Substitutions in a nanobody directed at a DUF126 domain-containing protein

The target was a DUF126 domain-containing protein from Actinomycetota, with the sequence: MRGRCLHAGTAVGRVLVLSEPLSLWGGADAATGVITDERHPQCGELLGGRIVVMPGSRGSSSSASVLAEMLRAGVGPAGLVVPRADPILVIGALVAEELYGRGIPIVELADVSELRQNTSVRVTAVGEHAVIEEEA

The starting nanobody, numbered sequentially along its chain, was: QVQLVESGGGLVQAGGSLRLSCAASGSVFSLGRAGWYRQAPGKQREVVATSRRDGSTDYADSVKGRFTISRDNDKNTVDLQMNNLKPEDTADYYCRALIRDRSGPPLVYWGQGTQVTVSS

Folding the sequences together gives this model.
């Protein structure tokens, strides 16, 4: 699969497709990476080490700091896939990279329907382009 | 150490009732979203009922009107009242809850399960 690089990096992880939008601020715990929004269908799932496919964020500028803190603590996503550029998530990854050396790839992909739940994938985001490939 | 312990399972005739209880013990600061799940032999585990801290609930279609989930945030318990039981309700029943312990972050816990058998 081919997409646009929003934040450069490489990662390998199991896909976590979020069935509904999630605000990291208020909806995820920065110390554990647990989805804590009790109205979210995937409440209790872990974000840590996953290639997380977000259908959209419930926008809050505070979500950037939550993402950066999860990445600092080692419990954040290994990579993010979004259908539309999300500057709040990109800022979070930039902050984590600049402060802690723990940035992640963020990829814009218009059609995420081929990304299957729990499939292991490699994400490579370089320059303006990104590739997502199944890992056997 | 936080644990979830289920009780109340057993053998019951079709049309009967059982009450399952799930108690969170240990250093529990708060009980968040909690629910009951079941798994029949050879089938996937499925959600039966969900209780949220705000008092809202959800039920699987197959149990609506027959099962009632309730919670007690002071005792850290989540109970499932099962009425008009049917043979297809036979399964292992598991409690699942999001729990913040006294000194730690929130995590999901599962109980060990309690068997419910409904004879025809």
């Amino acid at each position: 699969m081919r997409g646009r690089c929003l934040h450069a990096g490489t990662a390998v992880g199991r896909v976590l497709v979020l069935s509904e939008p999630l605000s990291l601020w208020g909806g995820a715990d920065a110390a554990t990476g647990v989805i804590t929004d009790e109205r979210h269908p995937q409440c209790g799932e872990l974000l840590g080490g996953r290639i997380v496919v977000m259908p959209g964020s419930r926008g809050s500028s505070s979500s950037a700091s939550v993402l950066a803190e999860m990445l600092r603590a080692g419990v954040g996503p290994a990579g993010l896939v979004v259908p539309r550029a999300d500057p709040i998530l990109v800022i979070g990854a930039l902050v984590a990279e600049e402060l802690y050396g723990r940035g992640i790839p963020i990829v814009e992909l218009a059609d995420v329907s081929e990304l299957r739940q729990n499939t292991s994938v490699r994400v490579t985001a370089v320059g303006e382009h990104a590739v997502i490939e199944e890992e056997a | 150490q936080v644990q979830l312990v289920e009780s109340g399972g057993g053998l019951v005739q079709a049309g009967g009732s059982l009450r399952l209880s799930c108690a969170a013990s240990g250093s529990v600061f708060s009980l968040g979203r909690a629910g009951w799940y079941r798994q029949a032999p050879g089938k996937q585990r499925e959600v039966v009922a969900t209780s949220r801290r705000d008092g809202s609930t959800d039920y699987a279609d197959s149990v609506k009107g027959r099962f009632t989930i309730s919670r007690d945030n002071d005792k850290n318990t989540v109970d499932l009242q099962m009425n008009n039981l049917k043979p297809e309700d036979t399964a292992d029943y598991y409690c699942r809850a999001l729990i913040r312990d006294r000194s730690g972050p929130p995590l999901v816990y599962w109980g060990q399960g309690t068997q419910v058998t409904v004879s025809s």

All structures and substitution effects were computed by structure prediction rather than measured.

Arg52Tyr, in CDR2, made the nanobody a poorer predicted binder than the starting design. Arg52 had lain against target Glu38 and hydrogen-bonded to its backbone, although it sat near the like charge of target Arg39. The tyrosine variant could not be placed reliably, suggesting that the arginine's contacts outweighed any repulsion.

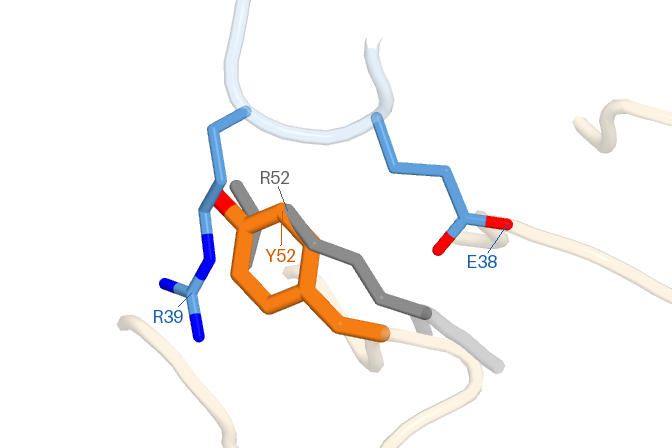
Arg52Tyr near target Glu38 and Arg39, with the old side chain in gray, the new one in orange and target residues in blue. Dashes in these pictures mark polar contacts in a single prediction; the text counts only contacts that most of the models share.

Leu98Thr, in CDR3, caused a large predicted loss. Leu98 had rested against target Thr36, and no dependable binding orientation emerged without it. The shorter, more polar threonine probably could not supply the same nonpolar contact.

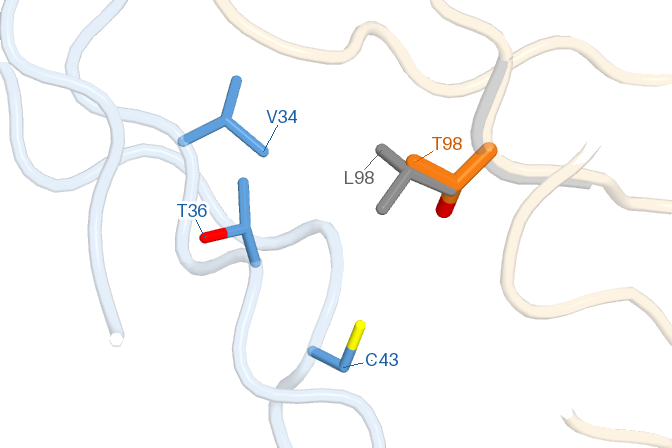
Leu98Thr superimposed on the earlier design's pose, with target Val34, Thr36 and Cys43.

With Arg33Tyr, in CDR1, predicted affinity was much lower. Arg33 had hydrogen-bonded through its main chain to target Glu38 and through its side chain to the backbones of target Glu38 and His40, while packing against Glu38 and Cys43. The variant's placement was uncertain, plausibly because a rigid ring with one hydroxyl cannot replace arginine's several hydrogen-bond donors.

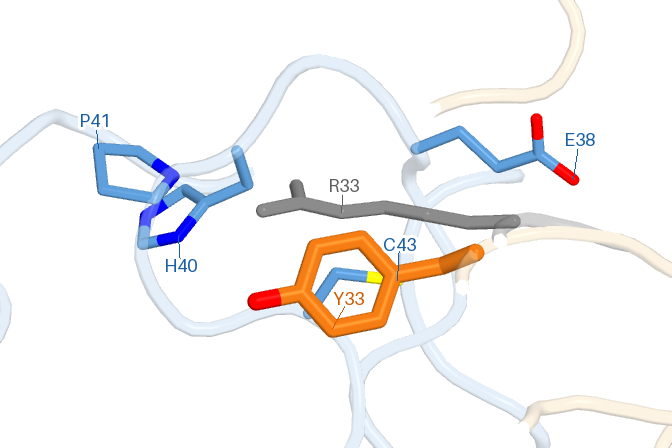
Arg33Tyr with target Glu38, His40, Pro41 and Cys43.

Phe29Ser + Arg52Tyr gave a predicted loss, leaving the starting design as the current lead. Binder Phe29, in CDR1, had made no consistent target contact, whereas Arg52 had engaged target Glu38. The complex was again poorly defined. Arg52Tyr had done the same alone, and the added serine did not rescue it.

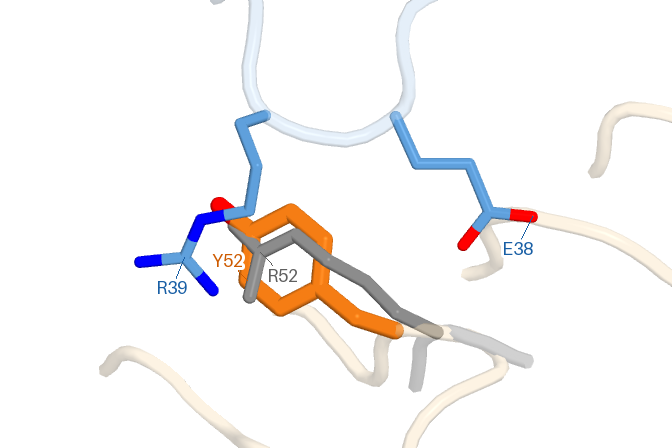
The Arg52Tyr substitution of this pair, with target Glu38 and Arg39.

Pro105Ser, in CDR3, produced a large predicted gain and became the current lead. The proline had packed against target Thr32, which the serine only grazed. However, the backbone of neighboring binder Pro106 gained a hydrogen bond to Thr32, and binder Arg53 gained packing against target Glu38. Removing the proline ring may have let the loop settle more favorably, with the benefit arising at other residues.

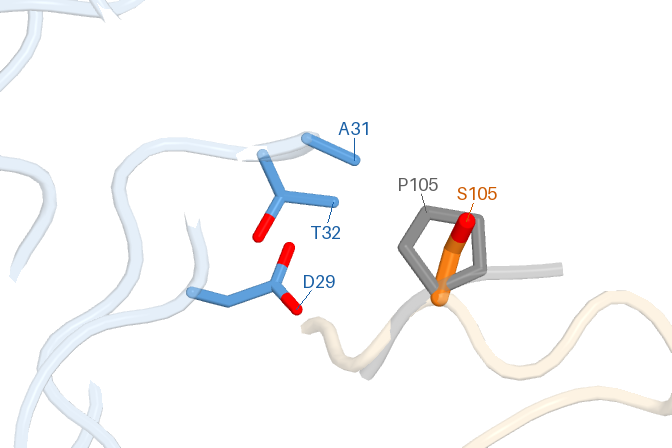
Pro105Ser with target Asp29, Ala31 and Thr32.

Ile99Val, in CDR3, left predicted affinity essentially unchanged and was not kept. Neither residue touched the target consistently. Binder Arg53 lost its packing and a salt bridge with target Glu38, which hinted that these contacts contributed little.

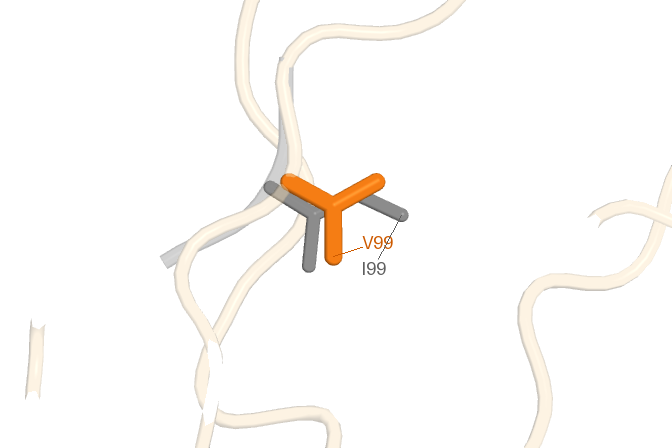
Ile99Val, with no target residue close enough to be drawn.

Pro106Glu, in CDR3, was about as good a predicted binder as the current lead and was set aside. Unlike proline, glutamate has a backbone NH, and its main chain hydrogen-bonded to target Asp29 as well as Thr32. It still lay against target Thr36 but no longer against Asp29, and binder Arg53 lost its packing with target Glu38. Reduced packing, or a negative charge near Asp29, may have offset the new bond.

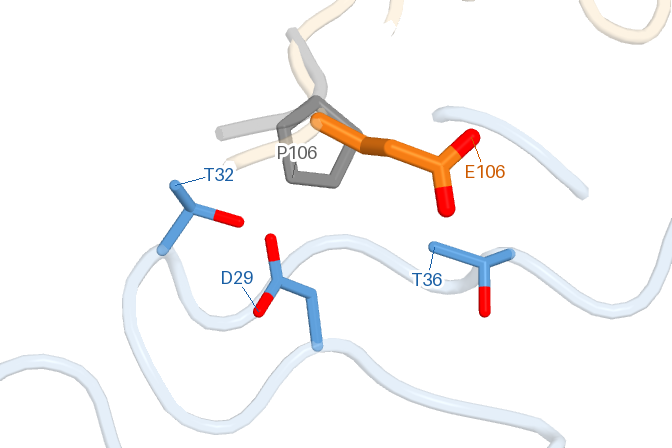
Pro106Glu with target Asp29, Thr32 and Thr36.

Pro106His raised predicted affinity and was carried forward with Ser105. Histidine preserved the proline's packing against target Asp29 and Thr36 and its main-chain hydrogen bond to Thr32, and it added both main-chain and side-chain hydrogen bonds to Asp29. Its apparent advantage over glutamate was that it gained the backbone bond while still covering Asp29, without bringing a negative charge.

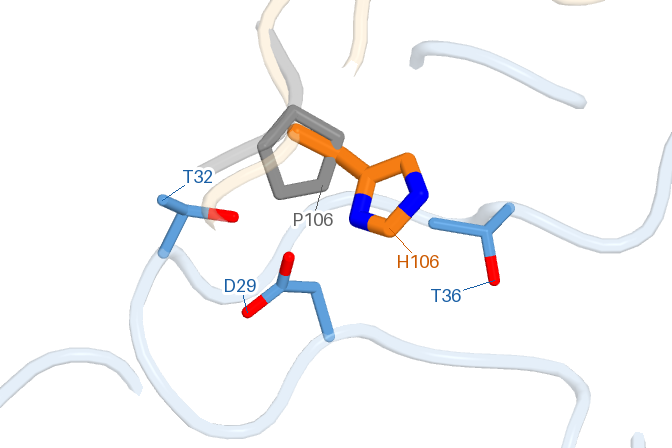
Pro106His with target Asp29, Thr32 and Thr36.

His106Tyr made no appreciable difference to predicted affinity, so histidine stayed. Tyrosine retained the main-chain bonds to target Asp29 and Thr32 and the packing against Asp29 and Thr36, but lacked the side-chain bond to Asp29. That bond therefore seemed dispensable, and the useful feature was more likely a flat ring combined with an available backbone NH.

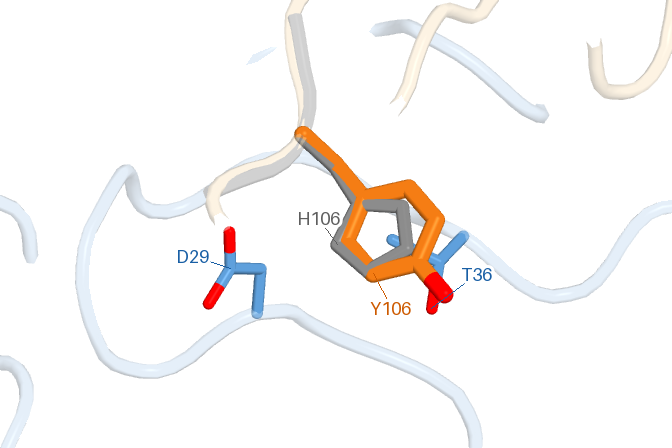
His106Tyr with target Asp29 and Thr36.

Leu107Trp, in CDR3, brought neither a predicted gain nor a loss and was not adopted. Both side chains lay against target Thr32, and the much larger indole found no additional partner.

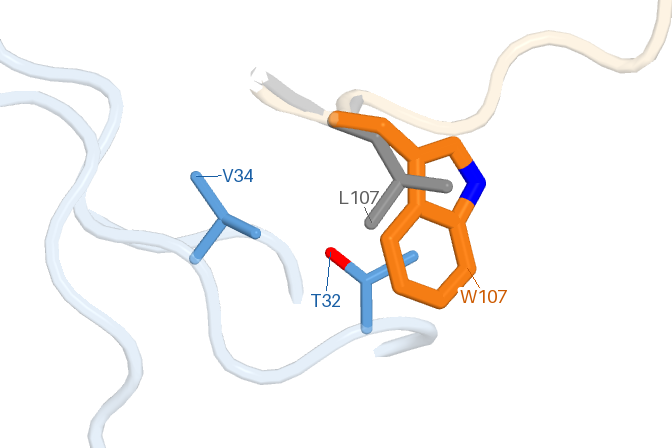
Leu107Trp with target Thr32 and Val34.

Arg33Val was a far poorer predicted binder than the current lead. Valine kept the main-chain bond and packing with target Glu38, but lost the side-chain bonds to the backbones of Glu38 and His40 and the contact with target Cys43. Binder Arg96 also lost its hydrogen bond to the Cys43 backbone. Together with Arg33Tyr, this suggested that the site needs arginine's reach and polar tip.

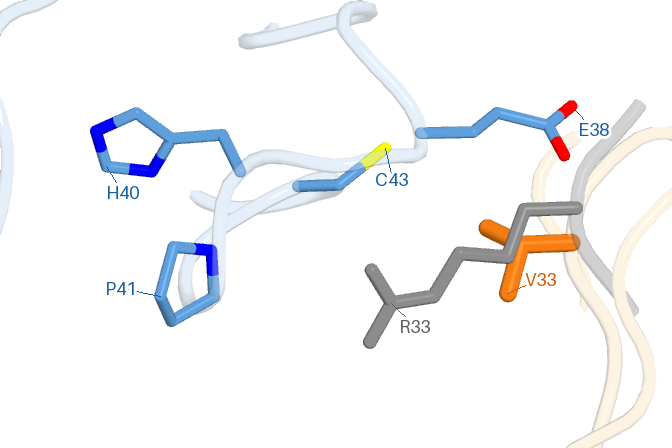
Arg33Val with target Glu38, His40, Pro41 and Cys43.

Asp54Tyr, in CDR2, lowered predicted affinity sharply. The aspartate had formed a salt bridge with target Arg39, whereas the uncharged tyrosine made only glancing contact with target Glu38. The bond from binder Arg96 to the target Cys43 backbone disappeared too, so the charge pair may help seat the wider interface.

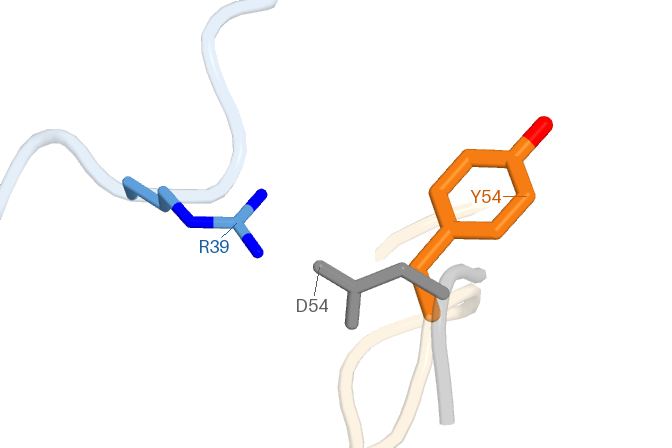
Asp54Tyr with target Arg39.

Leu98Pro + Leu107Ile resulted in a large predicted loss. The leucines had packed against target Thr36 and Thr32, respectively, and the variant had no well-defined position on the target. Proline was the likelier cause, since position 98 had already been sensitive to threonine while position 107 had accepted tryptophan, but neither substitution was tested alone.

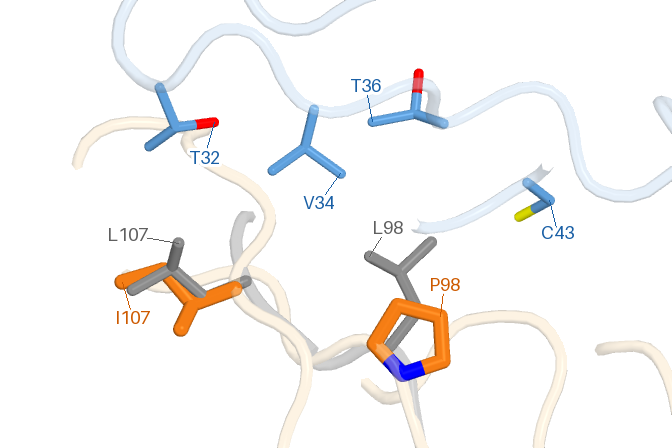
Leu98Pro + Leu107Ile superimposed on the earlier design's pose, with target Thr32, Val34, Thr36 and Cys43.

Arg53Gly + Ser105Arg was a better predicted binder, and both substitutions entered the current lead. In CDR2, Gly53 kept the main-chain bond to target Glu38 while giving up the arginine's packing there. In CDR3, Arg105 lay against target Thr32, where serine had only brushed Asp29, Ala31 and Thr32. The longer side chain may have restored packing without proline's backbone constraint, and glycine may have relaxed CDR2, but their contributions could not be separated.

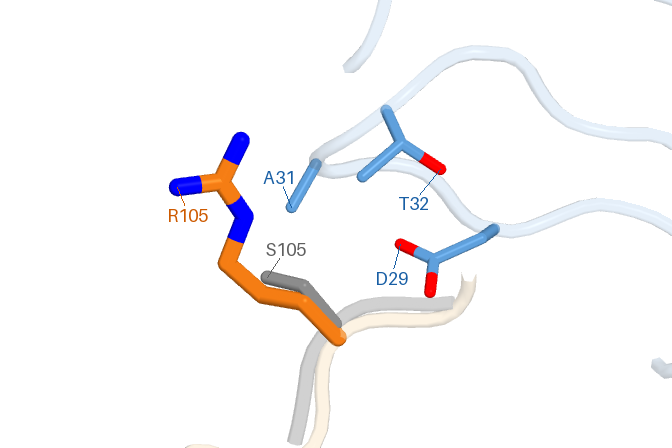
The Ser105Arg substitution of this pair, with target Asp29, Ala31 and Thr32.

For Arg52Thr + Val108Leu, predicted affinity was lower. Thr52 still packed against target Glu38 and gained a hydrogen bond to target Arg39, but lost the arginine's bond to the Glu38 backbone. In CDR3, Leu108 rested on target Gly44 as valine had. The missing backbone bond would fit the earlier Arg52Tyr result, although a cost from the larger leucine could not be excluded.

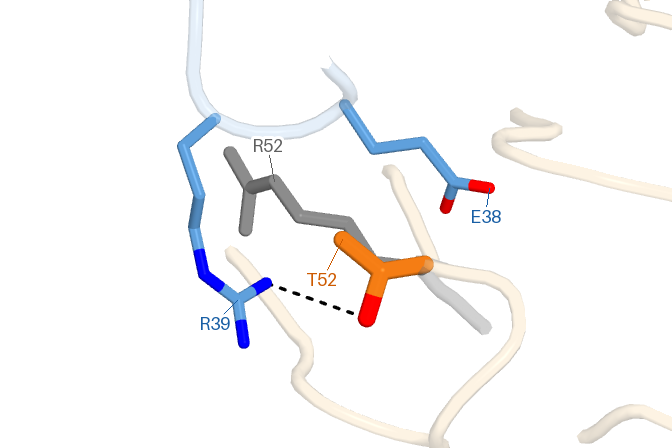
The Arg52Thr substitution of this pair, with target Glu38 and Arg39.

His106Pro, a return to the starting residue, gave a predicted loss. Proline maintained the packing against target Asp29 and Thr36 and the main-chain bond to Thr32, but both hydrogen bonds to Asp29 were gone. Because tyrosine had managed without the side-chain bond, proline's lack of a backbone NH was the more probable explanation.

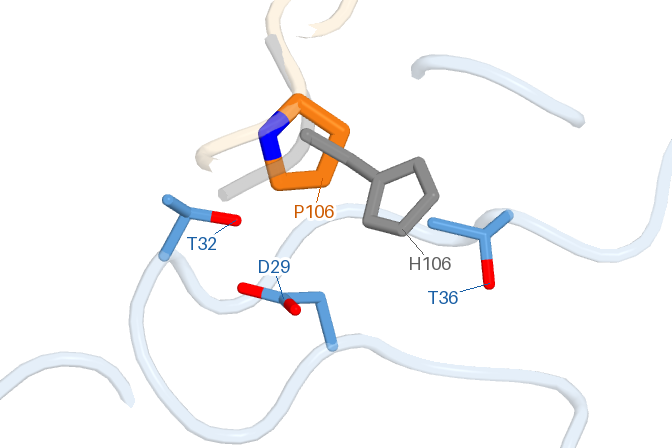
His106Pro with target Asp29, Thr32 and Thr36.

Arg33Pro + Arg96Ser was a much poorer predicted binder. Between them, Arg33 in CDR1 and Arg96 in CDR3 had hydrogen-bonded to the target backbone at Glu38, His40 and Cys43, and no reliable complex was obtained with these short replacements. Earlier substitutions at position 33 had been very costly alone, so the separate importance of Arg96 remained unresolved.

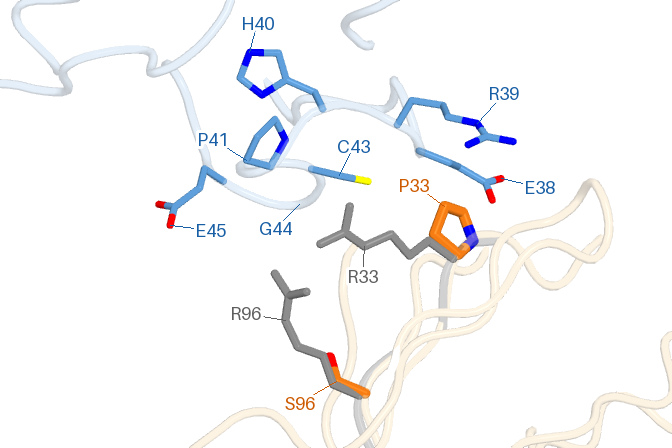
Arg33Pro + Arg96Ser superimposed on the earlier design's pose, with target Glu38, Arg39, His40, Pro41, Cys43, Gly44 and Glu45.

The best design overall carried Arg53Gly + Pro105Arg + Pro106His relative to the starting nanobody. It was a far better predicted binder than the start, and its interface was modelled with confidence. Its sequence was: QVQLVESGGGLVQAGGSLRLSCAASGSVFSLGRAGWYRQAPGKQREVVATSRGDGSTDYADSVKGRFTISRDNDKNTVDLQMNNLKPEDTADYYCRALIRDRSGRHLVYWGQGTQVTVSS

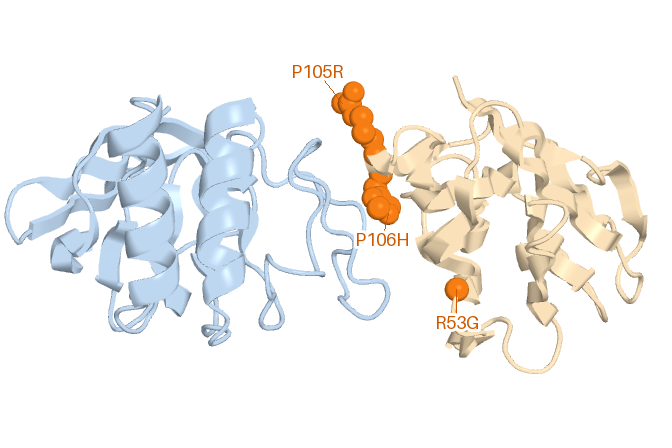
The whole final complex, with the target in pale blue, the binder in pale orange and the side chains that differ from the start as orange spheres.

Taken together, the predictions favored a binder that hydrogen-bonds to the backbone of the target's loops, particularly from Glu38 to Cys43. Binder arginines at positions 33, 52 and 96 supplied these bonds, with the strongest evidence for Arg33 and no isolated test of Arg96. The predictions also favored an acidic residue at binder position 54 opposite target Arg39, and leucine at 98 against target Thr36. Binder position 53 appeared to need only its main chain, while nonpolar residues at 107 and 108 covered target Thr32 and Gly44.

Near target Asp29 and Thr32, the favored CDR3 had serine or arginine at 105, the latter tested only with Gly53, followed by histidine or tyrosine at 106 to combine ring packing with backbone hydrogen bonds. The predictions argued against proline at either position, against shortening Leu98, and against exchanging Arg33, Arg52 or Asp54 for aromatic or small uncharged residues.